User: The target is a bacterial carboxymuconolactone decarboxylase-like domain-containing protein.

Target sequence: MTDPKKPGIEMRRHVMGDAFVDRALGNATEFTQPLQDFINEHAWGSVWNREGLPLKTRSLITLAALTALKCPQELKGHVRGALNNGCTVEEIREALLHCAVYAGVPAAVVAFRAAQEVIDEYQKPQ

Starting minibinder: MTPSEEYRLLAAIDYQQYTSRGELFGRELPPLAPQRQAFEERVARTPLGRKVRAAAEAAVAVVRAEYDGDDDDELWRRFTELFYERLREALR

In silico complex, binder last:
């Protein structure tokens, strides 16, 4: 028996932000609703809720997977999530650079470009 | 809306929903990661962030005046509905 877990939607809001989740729920259609239910239950309510890795580490693993899959739109959201979870820009850079070796330079270039967009907003001075 | 403006809007919304939970439920907020808090506070001080804050404050005021139940999920659903309604008007 594992420790008590957050409801999946609450974990998703914690990592990805309320605005992200509100948009995902608001954009759901009858056709896409089962996918949203699956994501909330099996990713956020299950795997993300496990104690075996810190949320920071799960975010970095997720960035690597999305880099390899060449999913830059999903990557941008998870760069925000990684920063929200306390990943530094340096940690994100190192994770993406690591992917250049194992997922290929073209995939890494796409990922770096997408991540830069999010990081620029995070780093802007007042 | 540019991607830069969109990211700032999302951060502003996140921060105001975070602070509104504290306002509406009268409890200590769990701490945000320091870099997240610094970023969201910075965005909150921009003209866009101030518009989002005004929308959130107006929604809090309405919910406090209207709501007399003890169902937190219903209260939050009502706040969210009013907040986005006000925000849409402010961003027109």
């Amino acid at each position: 028996m594992t420790d008590p877990k957050k409801p999946g939607i609450e974990m998703r809001r914690h990592v990805m932000g309320d605005a992200f989740v509100d948009r995902a729920l608001g954009n759901a259609t009858e056709f896409t609703q089962p996918l949203q239910d699956f994501i909330n239950e099996h990713a956020w309510g299950s795997v993300w809720n496990r104690e075996g890795l810190p949320l920071k580490t799960r975010s970095l693993i997720t960035l690597a997977a999305l880099t390899a899959l060449k999913c830059p739109q999903e990557l941008k959201g998870h760069v925000r999530g990684a920063l929200n979870n306390g990943c530094t820009v340096e940690e994100i850079r190192e994770a993406l650079l690591h992917c250049a070796v194992y997922a290929g330079v073209p995939a890494a270039v796409v990922a770096f470009r997408a991540a830069q967009e999010v990081i620029d907003e995070y780093q802007k001075p007042q | 809306m540019t991607p830069s403006e969109e990211y700032r809007l999302l951060a502003a919304i996140d921060y105001q929903q975070y602070t509104s939970r504290g306002e509406l439920f009268g409890r200590e907020l769990p701490p945000l990661a320091p870099q997240r808090q610094a970023f969201e506070e910075r965005v909150a001080r921009t003209p866009l962030g101030r518009k989002v804050r005004a929308a959130a404050e107006a929604a809090v005021a309405v919910v406090r005046a209207e709501y007399d139940g003890d169902d937190d999920d219903e209260l939050w659903r009502r706040f969210t509905e009013l907040f986005y309604e006000r925000l849409r008007e402010a961003l027109r």

All structures and outcomes here are computed predictions, not measurements from an assay.

In the first trial, what does A33K/Y84L do to the binder?

Expert: The modelled interaction gets much weaker, and the binder has no reliable placement. Its loop residue A33 only grazes target N84 and G86, while its Y84 in helix 4 packs against target D22 and hydrogen-bonds to it. Leucine cannot make that bond, though the longer lysine could also contribute.

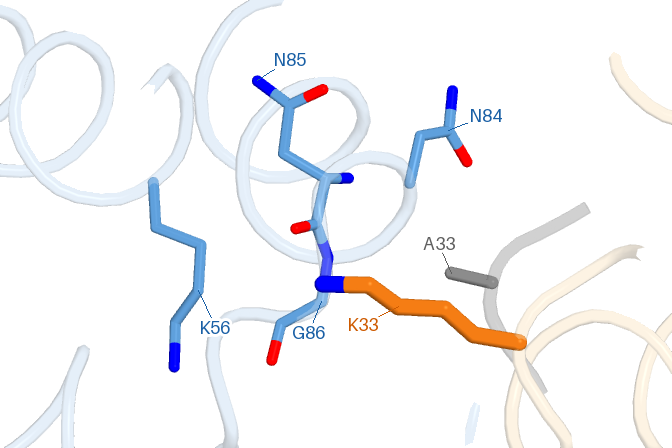
A33K near target N84 and G86, with the old side chain gray, the new one orange and target residues blue. The close-ups each come from a single predicted structure, whose polar contacts are dashed; a bond that most other predictions lack is treated as absent in the text.

User: What about A33R/F39L/R42P?

Expert: This is predicted to weaken binding greatly, leaving the pose uncertain. In binder helix 2, F39 rests on target E121 and Y122, and R42 hydrogen-bonds to the backbone of target Y122 and K124. Leucine offers less surface, while proline removes those donors and may distort the helix.

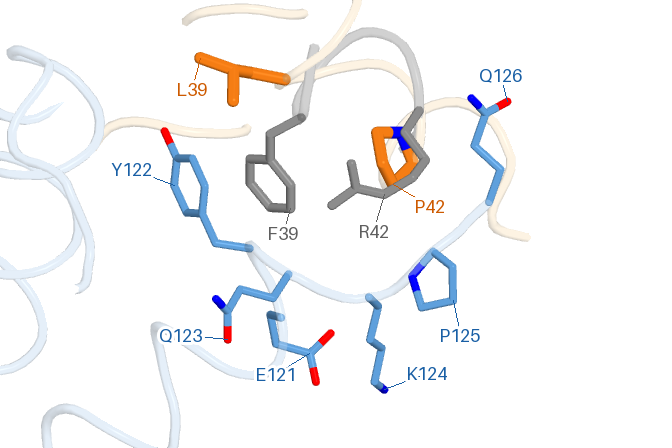
R42P and F39L beside target E121 through Q126.

User: How does D14V/A33S fare?

Expert: It is far less likely to bind, by the model, which finds no dependable pose. In binder helix 1, D14 forms a salt bridge with target R80 and accepts backbone hydrogen bonds from target D18 and A19. Valine can do neither, a plausible cause, although A33S comes with it.

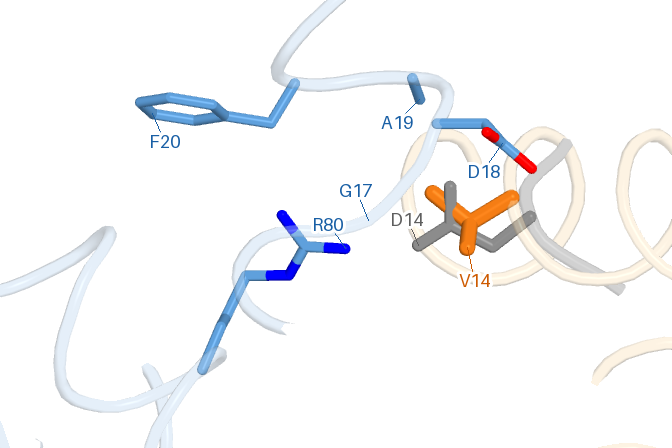
D14V with target G17, D18, A19 and R80.

User: And R21I/R42N?

Expert: Predicted binding weakens sharply, with no clear docking position. Binder R21, in helix 1, pairs with target D18 despite the like charge of target R13 nearby. Isoleucine gives up that pairing, and asparagine at 42 may be too short to reach the target's tail.

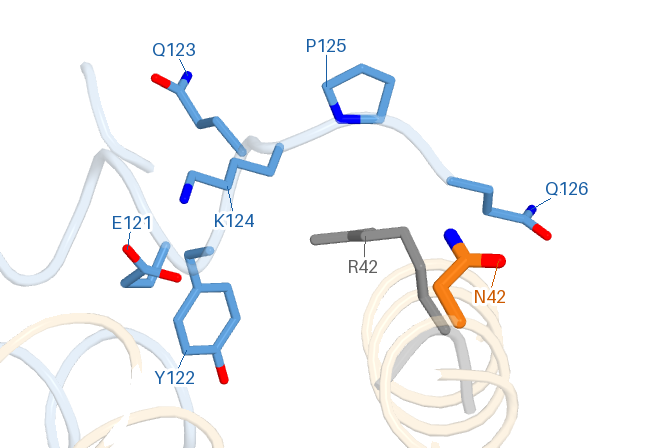
R42N beside target Y122, K124 and P125.

User: What happens with Q35E/R45Q?

Expert: The modelled interaction becomes much weaker and its geometry uncertain. Both sit in binder helix 2, where R45 has no lasting contact but Q35 hydrogen-bonds to the backbone of target L83 and C87. Glutamate cannot donate to backbone carbonyls, which may explain the loss.

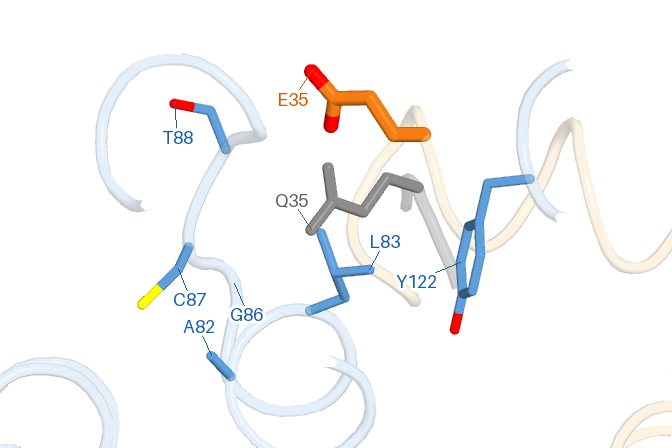
Q35E near target L83, G86 and C87.

User: What does D14Y/R42Q do?

Expert: It is predicted to weaken binding, and no pose is convincing. Tyrosine lacks the charge that binder D14 presents to target R80, and glutamine has less reach than R42 toward the target's tail. Either could matter.

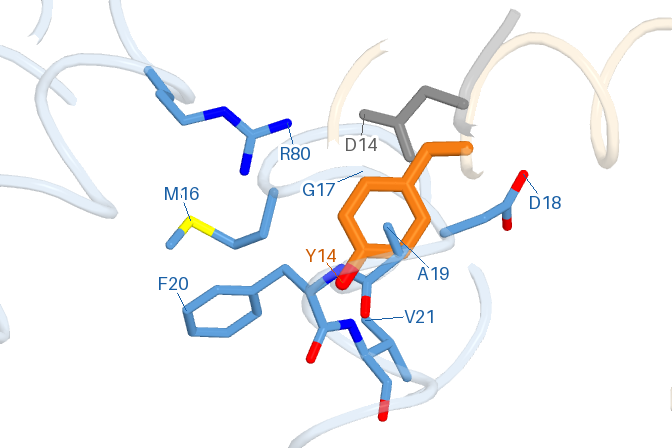
D14Y with target G17, D18, A19 and R80.

User: How about Q35L/R36Q?

Expert: By the model, this variant is less likely to bind, and its placement is unresolved. Leucine cannot keep the hydrogen bonds of binder Q35. Its neighbor R36 bonds to the backbone of target H14 and lies against target N84, a span glutamine may not cover.

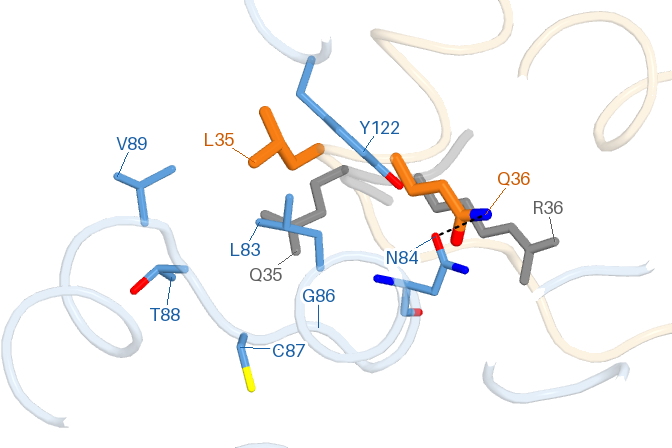
R36Q and Q35L near target L83, N84 and C87.

User: And Q35E/F39R/A58S?

Expert: The modelled interaction gets far weaker, without a settled pose. Binder position 35 again loses its donor, and a flexible cation replaces the ring resting on target E121 and Y122. A58, in binder helix 3, has no regular contact, so the other two seem likelier causes.

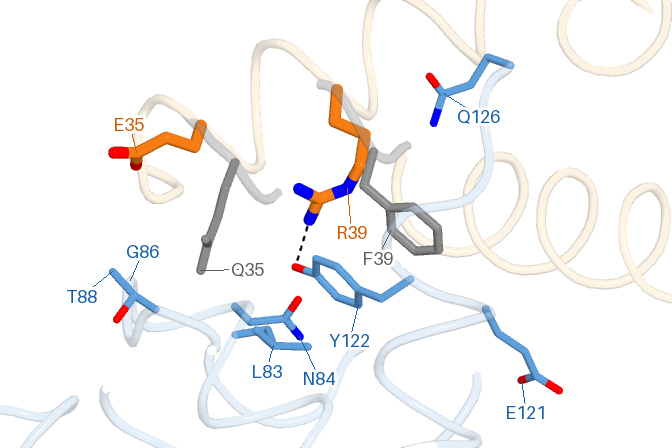
F39R and Q35E near target L83, E121 and Y122.

User: What comes of E6R/A11H/Y84M?

Expert: A large drop in predicted binding, with no trustworthy pose. In binder helix 1, E6R turns a salt bridge with target R23 into a possible repulsion, and A11H adds bulk where alanine just brushes target R80. Methionine also lacks the hydroxyl that binder Y84 offers target D22.

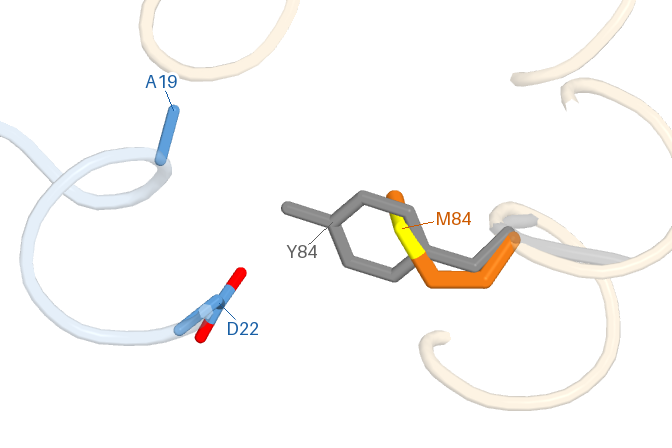
Y84M beside target A19 and D22.

User: What does L10D/F25Y do?

Expert: The modelled interaction gets much stronger. In binder helix 1, L10 packs against target A19 and R80; D10 keeps the A19 contact and forms a salt bridge with target R23. An acid plausibly suits this arginine-flanked spot better than leucine. Binder loop position 25 has no persistent contact either way, though its share is not isolated. Elsewhere, binder D14 now lies near the like charge of target D18, and binder R42 stops packing on target K124. Both substitutions enter the parent sequence.

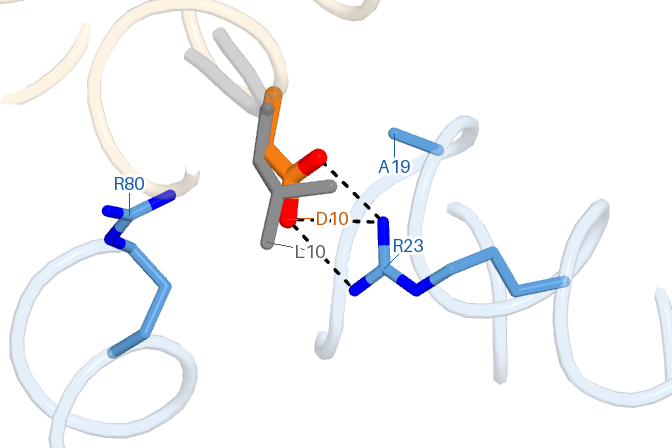
L10D with target A19, R23 and R80.

User: What about D10P/A33M/R36D?

Expert: This is far less likely to bind than the new parent sequence, by the model, and cannot be placed reliably. Proline removes the salt bridge to target R23 and may disrupt helix 1. Aspartate at 36 cannot replace arginine as a donor to the target H14 backbone, and methionine adds bulk near target N84.

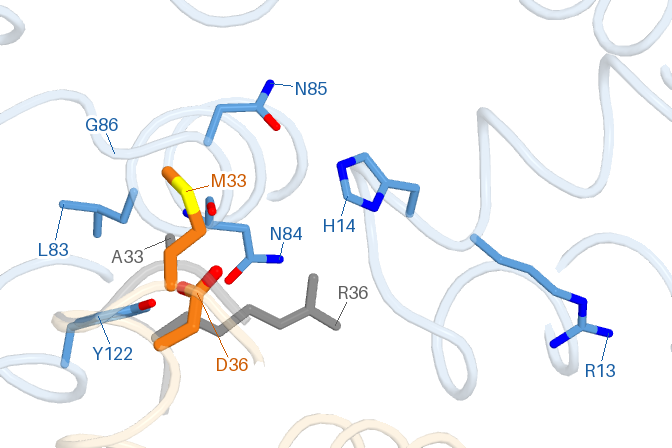
R36D and A33M near target H14 and N84.

User: How does I13E/F39I fare?

Expert: It is predicted to weaken binding substantially, leaving the docking in doubt. Binder I13, in helix 1, covers target A19, and F39 lies against target Y122. A charge at the first site and a branched side chain at the second probably fit these nonpolar contacts less well.

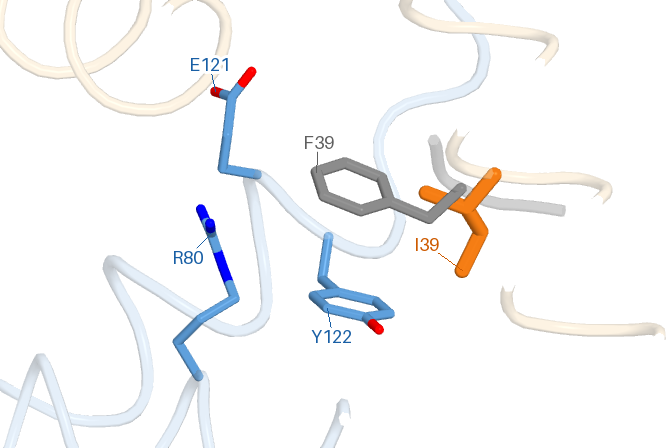
F39I near target R80, E121 and Y122.

User: And Q17H/Q35W?

Expert: The modelled interaction weakens greatly, and no clear pose emerges. Binder Q17, in helix 1, packs against target D18 and hydrogen-bonds to target D22. Binder Q35 fits against the target backbone at L83, G86 and C87. Rigid rings may crowd either site.

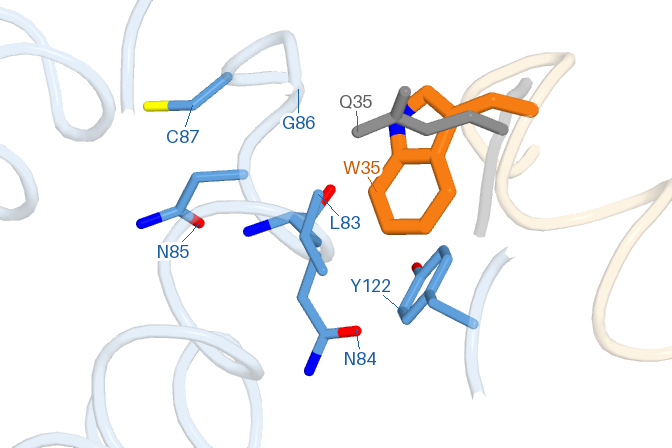
Q35W beside target L83, G86 and C87.

User: What happens with D10H/Q35E?

Expert: Binding becomes much less likely, by the model, with the pose undetermined. Histidine removes the negative charge facing target R23, while glutamate again removes the donor facing the backbone of target L83 and C87.

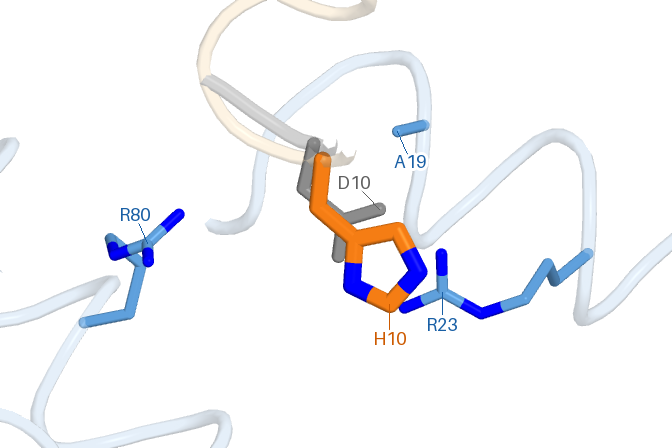
D10H with target A19, R23 and R80.

User: How about A33L/Y84N?

Expert: Predicted binding is far weaker, and the placement unreliable. Asparagine is polar but probably too short to reproduce binder Y84's bond and packing with target D22. Leucine also enlarges a residue that only skims target N84, so the cause remains ambiguous.

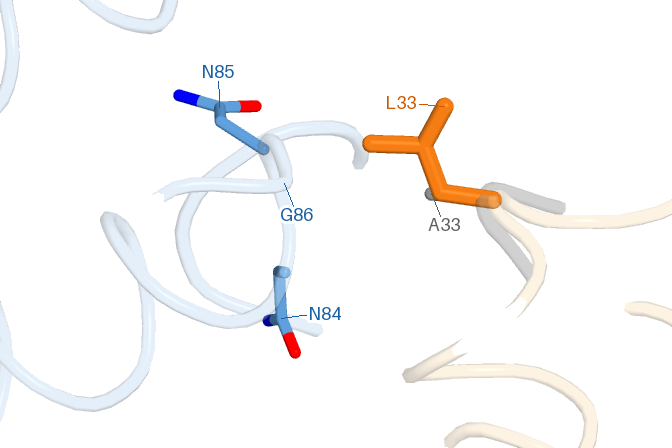
A33L near target N84, N85 and G86.

User: What does R8V/D10E/R42Y do?

Expert: The modelled interaction gets much weaker. In binder helix 1, V8 scarcely reaches target E121, where R8 forms a salt bridge. Y42 packs against target K124 and P125 but loses arginine's backbone hydrogen bonds. Binder E10 keeps the A19 contact and pairs with both R23 and R80 of the target, and binder Y7 gains a backbone hydrogen bond with R80. The lost arginine contacts may outweigh these gains.

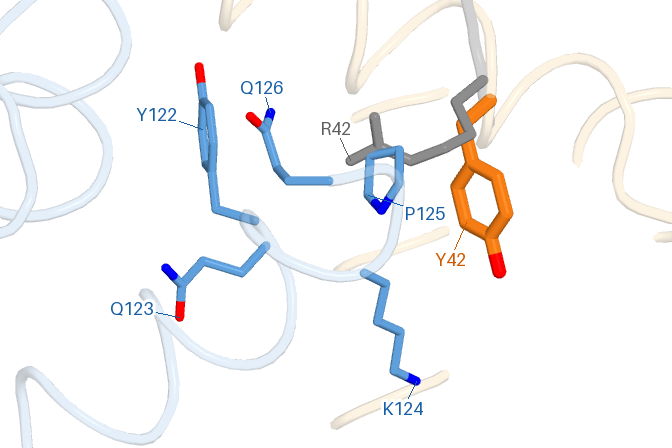
R42Y beside target Y122, K124 and P125.

User: And P30M/F39Y/W76F?

Expert: This is predicted to strengthen binding. Binder Y39 keeps a ring against target Y122 and adds packing and a hydrogen bond with target E121. M30 in the binder's loop now rests on target H14, and F76 in helix 4 on target R13, where neither old residue has a stable contact. Binder P3 also meets target E117 and Y7 gains a backbone bond with target R80, while R42 stops packing on target P125 and R8 nears the like charge of target K124. No substitution can be credited alone, and all three join the parent sequence.

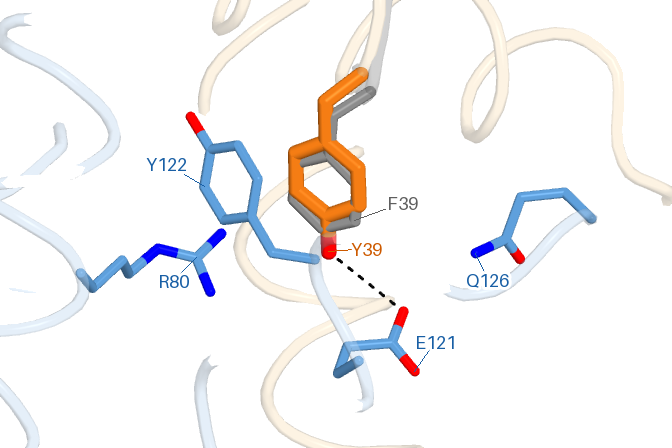
F39Y with target E121 and Y122.

User: What comes of R8L/Q17Y?

Expert: The model makes it much less likely to bind and gives no firm pose. Leucine removes binder R8's salt bridge with target E121, and tyrosine may be too bulky for glutamine's place beside target D18 and D22.

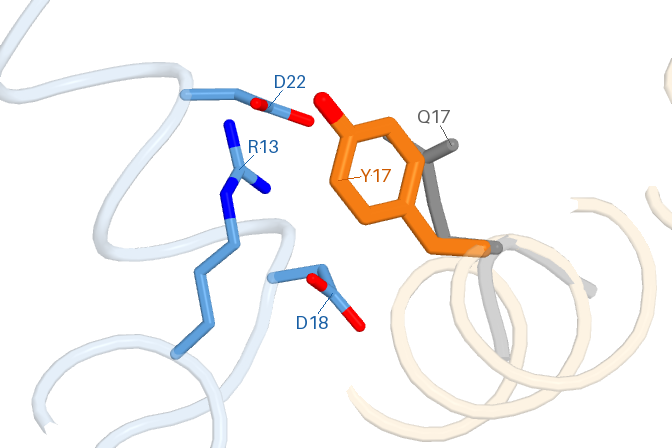
Q17Y near target R13, D18 and D22.

User: What about A11I/Q17G?

Expert: The modelled interaction gets stronger. Binder I11 only brushes target R80, as alanine does, and G17 gives up the hydrogen bond to target D22 and most contact with target D18. These local contacts do not explain the gain, but helix 1 may settle differently. Binder D10 adds a salt bridge with target R80, and Y7 now packs on target R80 and Y122. In exchange, Y7 loses its hydrogen bonds with target R80 and E117, and binder P3 leaves E117. Both substitutions pass into the parent sequence.

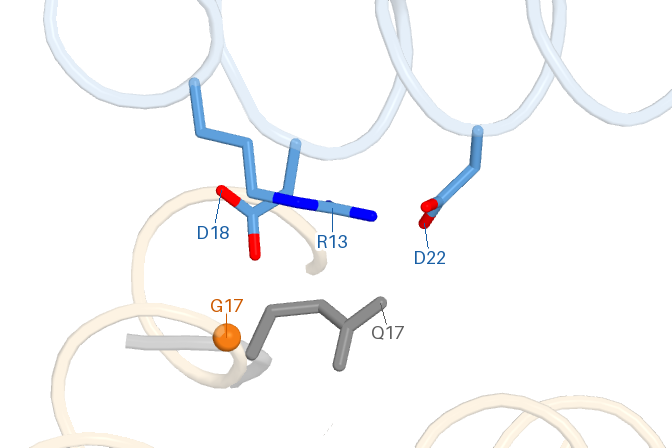
Q17G near target R13, D18 and D22.

User: Which design is best overall?

Expert: The one carrying L10D/A11I/Q17G/F25Y/P30M/F39Y/W76F. It is predicted to bind much more strongly than the start, with a confidently modelled interface.

Final sequence: MTPSEEYRLDIAIDYQGYTSRGELYGRELMPLAPQRQAYEERVARTPLGRKVRAAAEAAVAVVRAEYDGDDDDELFRRFTELFYERLREALR

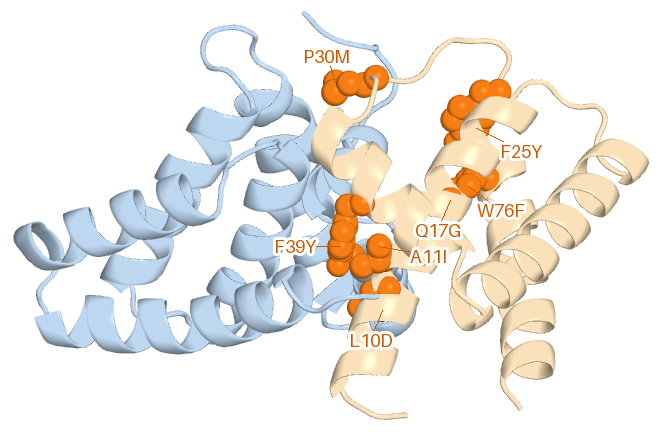
The final complex, with the target pale blue, the binder pale orange and side chains that differ from the start as orange spheres.

User: What does this target want from a binder?

Expert: The predictions favor acids at binder positions 10 and 14, facing target R23 and R80, with D14 also accepting bonds from the backbone of target D18 and A19. Nonpolar I13 covers target A19. Aromatic rings at binder 7 and 39 meet target Y122, and binder S4 hydrogen-bonds to target E121 and K124.

They also favor hydrogen-bond donors at binder 35, 36 and 84: glutamine, which ends up bonding to target Y122, arginine for the target H14 backbone, and tyrosine for target D22. Binder R21 and R27 pair with target D18 and E10, while M30 and F76 pack on target H14 and R13.

The predictions disfavor proline in the contacting helices, acids at binder 35 or 36, rings at 17, and loss of the acid at 14 or the ring at 39. Every variant replacing binder R8, A33 or R42 also fares worse, although the two arginines have no steady contact in the final complex. Because substitutions always come in groups, these preferences for individual positions remain inferences.